The target is a DUF4258 domain-containing protein from Hydrogenophilales.

Target sequence: MIGRDMAKSSKKQIEQQIRERALNTANILLTDHARKRMRERRITLAVVYDVLRKGILVREPEPGLRHEALECRMERYVEGRDIAVVVAFEMDTTGLPVITVMDI

Starting nanobody, numbered sequentially along its chain: QVQLQESGGGLVQPGGSLRLSCAASGSTFSEYVKGWYRQAPGKQREPVAISTRGGDTNYAEPVKGRFTISRDNAQNKVYLQMNSLKPEDTAVYYCWLFDDEGSLTSWGQGTQVTVSS

All structures and binding outcomes described here are computed, not measured.

## Step 1: D100Y

Carrying D100Y in CDR3, the binder is predicted to bind worse than the starting design, which remains the template. The aspartate lies against target D32 and H33 and hydrogen-bonds to their backbone, despite sharing a negative charge with D32. The tyrosine variant cannot be placed reliably, so the loss of those bonds is only a possible explanation.

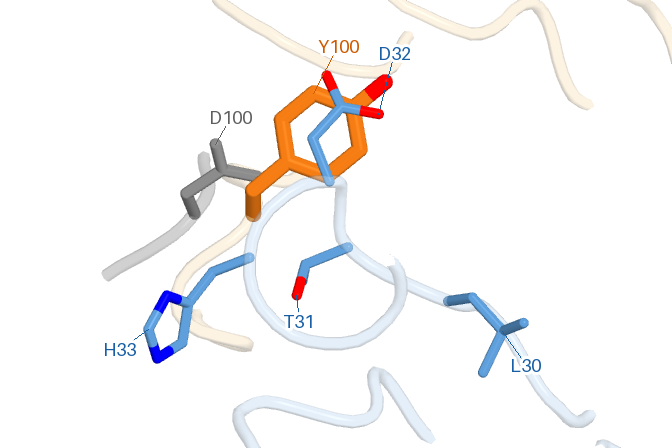
D100Y overlaid on the template's pose, with the old side chain gray, the new one orange and target L30, T31, D32 and H33 blue. Dashes in these pictures mark polar contacts in a single prediction; some don't hold up in repeat predictions, and the text doesn't count them.

## Step 2: R53S and G102Q

With R53S and G102Q, predicted binding improves, and this variant becomes the template. In CDR2, S53 replaces the arginine's salt bridge to target D32 with hydrogen bonds. In CDR3, Q102 rests against target L65, whereas glycine only grazes the target. Binder D100 also loses both its backbone bond to target D32 and its unfavorable closeness to that charge. Either mutation could account for the gain.

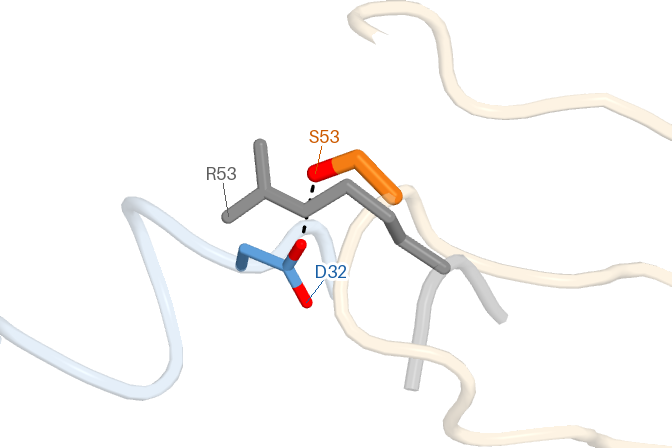
R53S beside target D32.

## Step 3: D56Q and F98E

The D56Q/F98E variant, modelled with the target, appears to bind far more weakly than the template and has no dependable pose. In the template, D56 of CDR2 forms a salt bridge with target R35, and F98 of CDR3 covers target T31, A88 and P97. Losing the ion pair and putting a carboxylate on a largely nonpolar patch are both plausible costs.

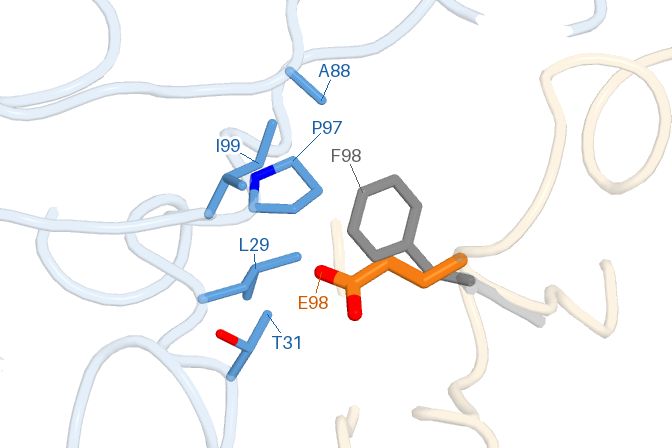
F98E overlaid on the template's pose, with target L29, T31, A88, P97 and I99.

## Step 4: G54L and L104D

Carrying G54L and L104D, the binder is predicted to bind far worse, and its placement is uncertain. The template's G54 backbone hydrogen-bonds to target D32, while its L104 lies against target L65 and R66. Leucine may crowd the CDR2 loop, or aspartate may forfeit useful CDR3 packing.

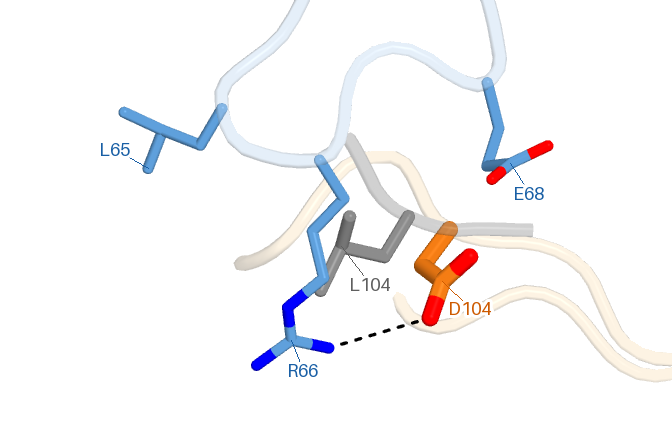
L104D with target L65, R66 and E68.

## Step 5: S103I

As for S103I, the binder ends up with far better predicted binding, and the mutation joins the template. The CDR3 serine touches and hydrogen-bonds to target E71. Isoleucine gives up the bond but stays against E71 and also reaches target G64 and I99. This broader packing probably outweighs both the lost bond and the lost contact between binder L104 and target L65.

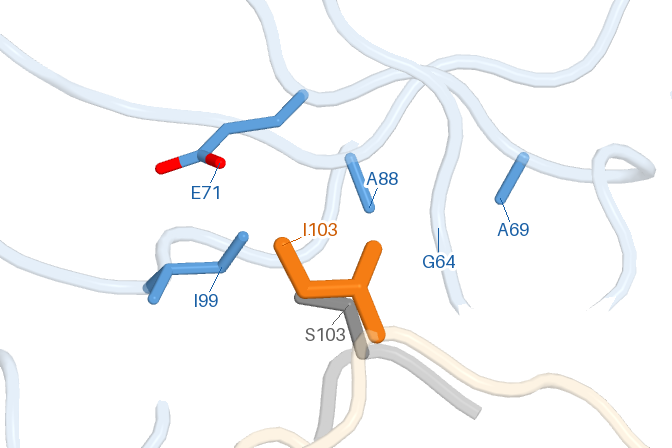
S103I among target G64, A69, E71, A88 and I99.

## Step 6: G54D and T105D

The modelled G54D/T105D variant appears to be a much weaker binder than the template. D54 gains a salt bridge with target R35, but it loses glycine's backbone hydrogen bond to target D32 and brings a like charge near that residue. In CDR3, D105 turns threonine's hydrogen bond with target E90 into another close pair of acids. Repulsion at either site may outweigh the new bridge.

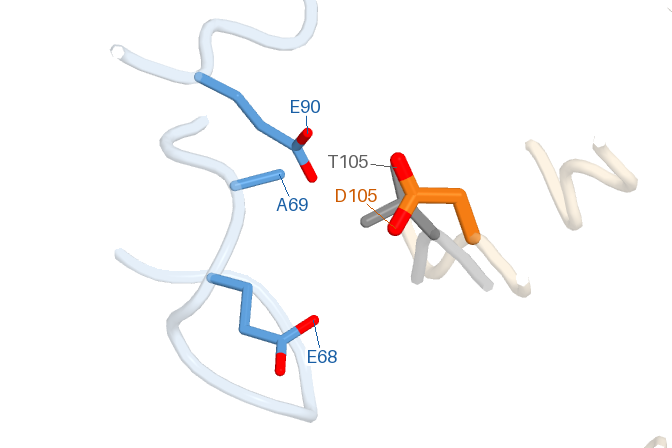
T105D with target E68, A69 and E90.

## Step 7: G54P, I103V and L104D

Carrying G54P, I103V and L104D, the binder is expected to bind far worse. Proline, which has no backbone NH, loses glycine's bond to target D32, and neighboring binder S53 loses a bond to it too. V103 keeps isoleucine's partners. D104 trades packing against target R66 for a salt bridge with it, but approaches the acidic target E68. The contacts point toward proline or aspartate as the cause, without isolating either.

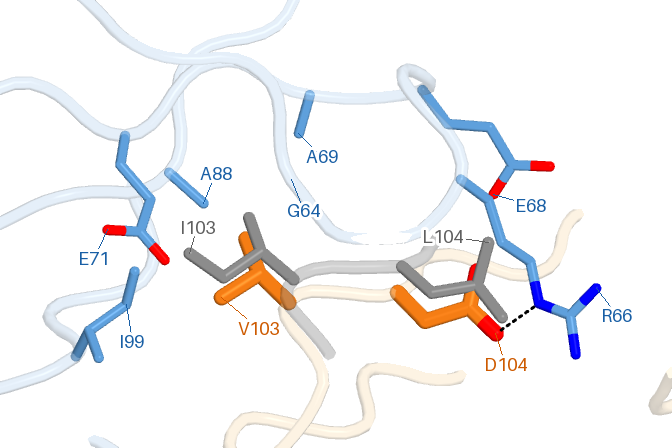
I103V and L104D with target G64, R66, E68, A69, E71, A88 and I99.

## Step 8: V33T and Q102I

With V33T and Q102I, predicted binding ends up about as before, and the template stands. In CDR1, threonine retains little of valine's contact with target T31. I102 preserves both glutamine's packing and its backbone-to-backbone hydrogen bond with target L65, suggesting that this contact does not need the side-chain amide.

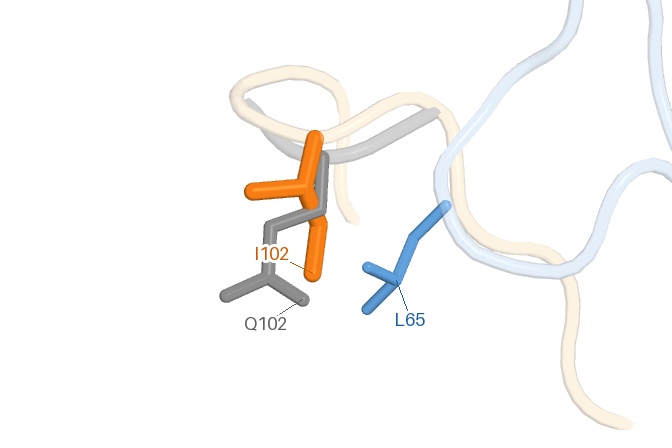
Q102I beside target L65.

## Step 9: D100N and I103G

The D100N/I103G variant is, in the modelled complex, seemingly a far weaker binder. N100 keeps aspartate's contact with target T31 and adds packing and a hydrogen bond to the backbone of target I99. Glycine, however, loses isoleucine's hold on target G64, E71 and I99, and binder Q102 loses its backbone bond to target L65. Lost packing and a more flexible CDR3 are the likelier causes.

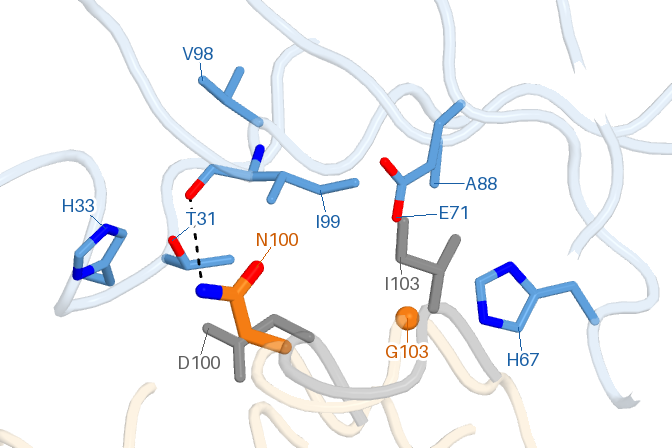
D100N and I103G with target T31, H33, H67, E71, A88, V98 and I99.

## Step 10: V33L

Carrying V33L, the binder is predicted to bind better and becomes the template. Valine contacts target T31, whereas the longer leucine reaches target L29, a hydrophobic strand residue. Binder N58 also gains a hydrogen bond to the backbone of target A26. A closer nonpolar fit along the strand plausibly explains the gain.

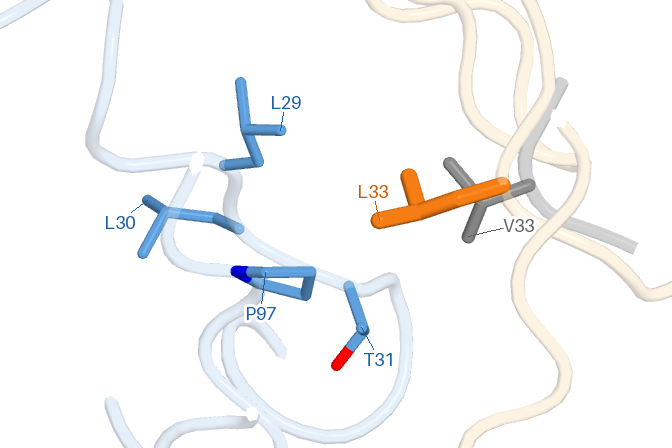
V33L with target L29, L30, T31 and P97.

## Step 11: L104V

As for L104V, computed binding stays about the same, and leucine is retained. In this template L104 lies against target L65 and R66, while the shorter valine only brushes R66. That packing therefore seems to contribute little.

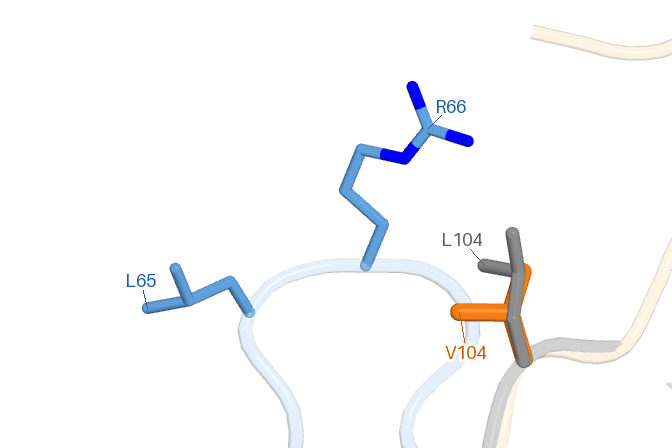
L104V beside target L65 and R66.

## Step 12: D100Y

The D100Y variant, modelled on the current template, seems no different as a binder and is not adopted. Tyrosine exchanges aspartate's contact with target T31 for contacts with target H33 and I99. The same mutation is unfavorable in step 1, where D100 hydrogen-bonds to the target backbone. With those bonds already absent, there may be less to lose.

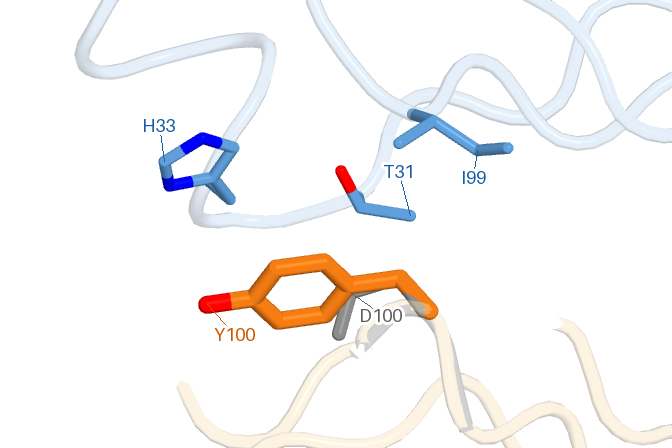
D100Y with target T31, H33 and I99.

## Step 13: D100N

Carrying D100N alone, the binder is predicted to bind like the template, which is kept. Asparagine still touches target T31 and adds packing and a hydrogen bond at target I99, while binder S53 loses its backbone bond to target D32. This neutral result implicates I103G in the decline at step 9.

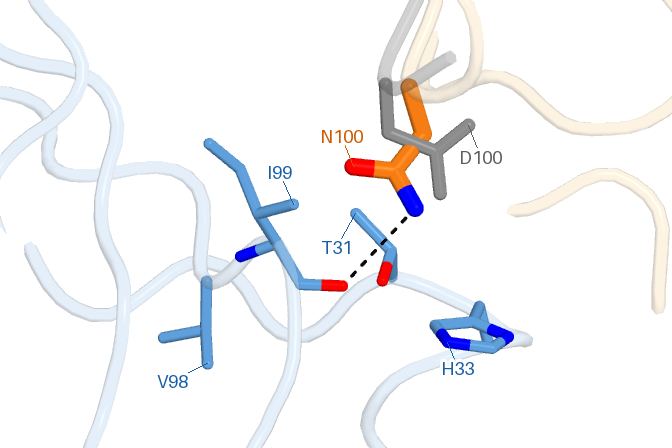
D100N with target T31, H33, V98 and I99.

## Step 14: L33Y and F98I

With L33Y and F98I, predicted binding ends up far worse, and no reliable complex emerges. The template's L33 rests on target L29, and its F98 spans target T31, A88, P97 and I99. Tyrosine may be too bulky, or isoleucine unable to cover the same surface as the ring. Since neither adds a charge, shape is a likely issue.

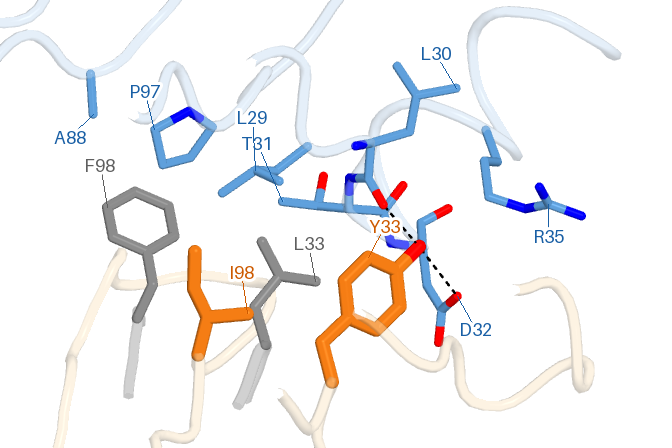
L33Y and F98I with target L29, L30, T31, D32, R35, A88 and P97.

## Step 15: W96V

The W96V variant, modelled with the target, appears to bind much more weakly. Tryptophan at the base of CDR3 lies across target L29 and P97, whereas valine makes no lasting contact. Binder G54 also loses its bond to target D32, and binder T105 its packing against target E90. The large ring may both bury hydrophobic surface and help seat the loops.

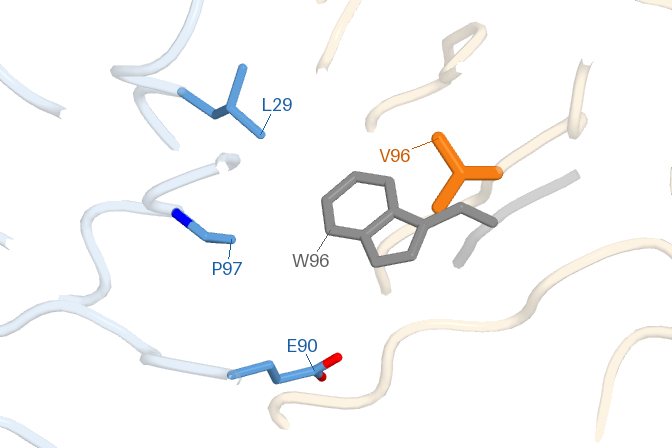
W96V with target L29, E90 and P97.

## Step 16: E31G, I103V and T105S

Carrying E31G, I103V and T105S, the binder is predicted to bind better, and all three enter the template. Neither residue at CDR1 position 31 contacts the target consistently. V103 keeps isoleucine's packing against target G64 and I99. S105 keeps the hydrogen bond to target E90, but not threonine's packing there or its bond to target E68.

Elsewhere, binder L33 reaches target P97, binder T52 meets target D32, and binder N58 bonds to the backbone of target I28, while binder S53 and F98 give up contacts. A small adjustment of the fit may be responsible, but the contacts single out no mutation.

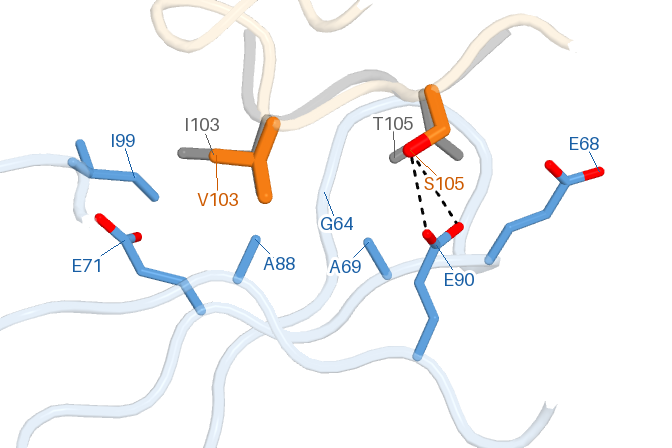
I103V and T105S with target G64, E68, A69, E71, A88, E90 and I99.

## Step 17: F98K

As for F98K, the binder ends up with far worse predicted binding and no trustworthy pose. Phenylalanine sits on target A88, P97 and I99, none of which can compensate lysine's charge. This single mutation supports a need for nonpolar packing at position 98, consistent with step 3.

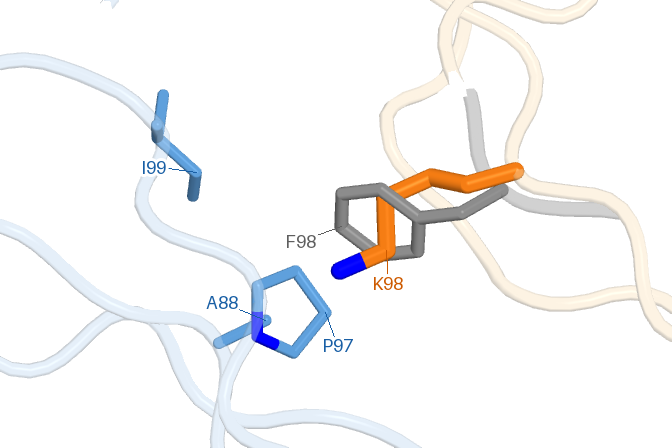
F98K overlaid on the template's pose, with target A88, P97 and I99.

## Step 18: T52D, F98K and L104F

The modelled T52D/F98K/L104F variant appears far weaker than the template and docks differently. K98 leaves phenylalanine's nonpolar patch and forms salt bridges with target E62 and E71. D52 loses threonine's hydrogen bond to target D32 and only skims target L65, while F104 loses leucine's contact with target R66. The new ion pairs apparently cannot replace the original interface.

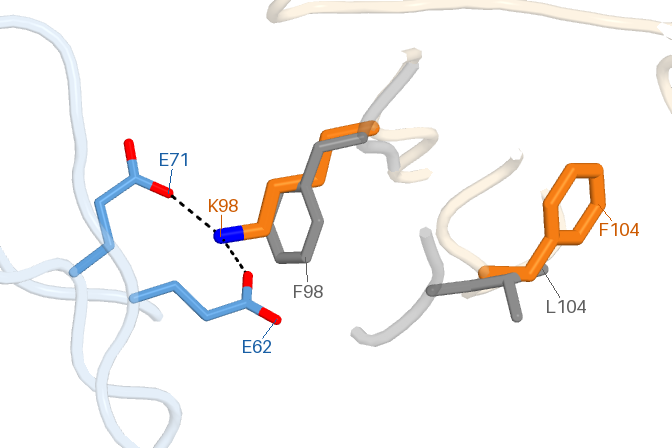
F98K and L104F with target E62 and E71, with the template overlaid on the variant's pose.

## The best design and what the target favors

The best design comes from step 16 and is predicted to bind far better than the starting nanobody, with a confidently modelled interface. It carries E31G, V33L, R53S, G102Q, S103V and T105S.

Final sequence: QVQLQESGGGLVQPGGSLRLSCAASGSTFSGYLKGWYRQAPGKQREPVAISTSGGDTNYAEPVKGRFTISRDNAQNKVYLQMNSLKPEDTAVYYCWLFDDEQVLSSWGQGTQVTVSS

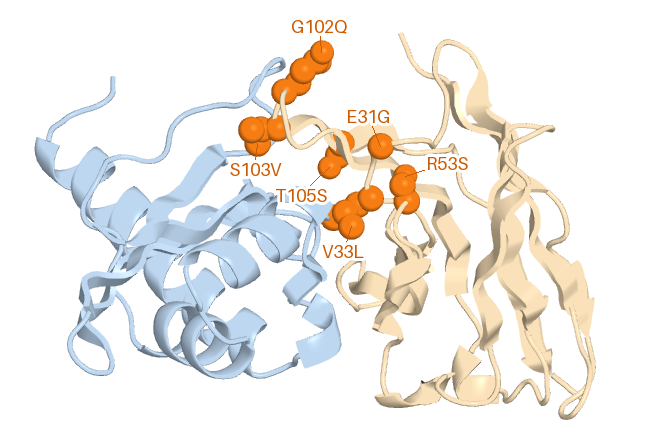
The final complex, with the target pale blue, the binder pale orange and side chains that differ from the start as orange spheres.

The predictions favor a hydrophobic center over target L29, A88, P97 and I99, formed by the binder's aromatic W96 and F98, leucine at 33, and isoleucine or valine at 103. Framework residues Y37, Q44, R45, P47 and W107 adjoin the target's M91 to G95 loop, although no mutation tests them.

Around this center, the favored designs have glycine at binder position 54 and small neutral hydroxyl side chains at 52, 53 and 105, near target D32 and E90. They also keep binder D56 paired with target R35, and the backbone of 102 bonded to target L65. These preferences rest on combined mutations and are less certain. Binder positions 100, 102 and 104 tolerate some substitution, though at 100 this depends on the template.

The predictions argue against a charge at binder position 98, a small residue at 96 or the loss of the side chain at 103. More tentatively, they disfavor replacing G54 or adding acids near target D32, E68 and E90, even where a new salt bridge forms.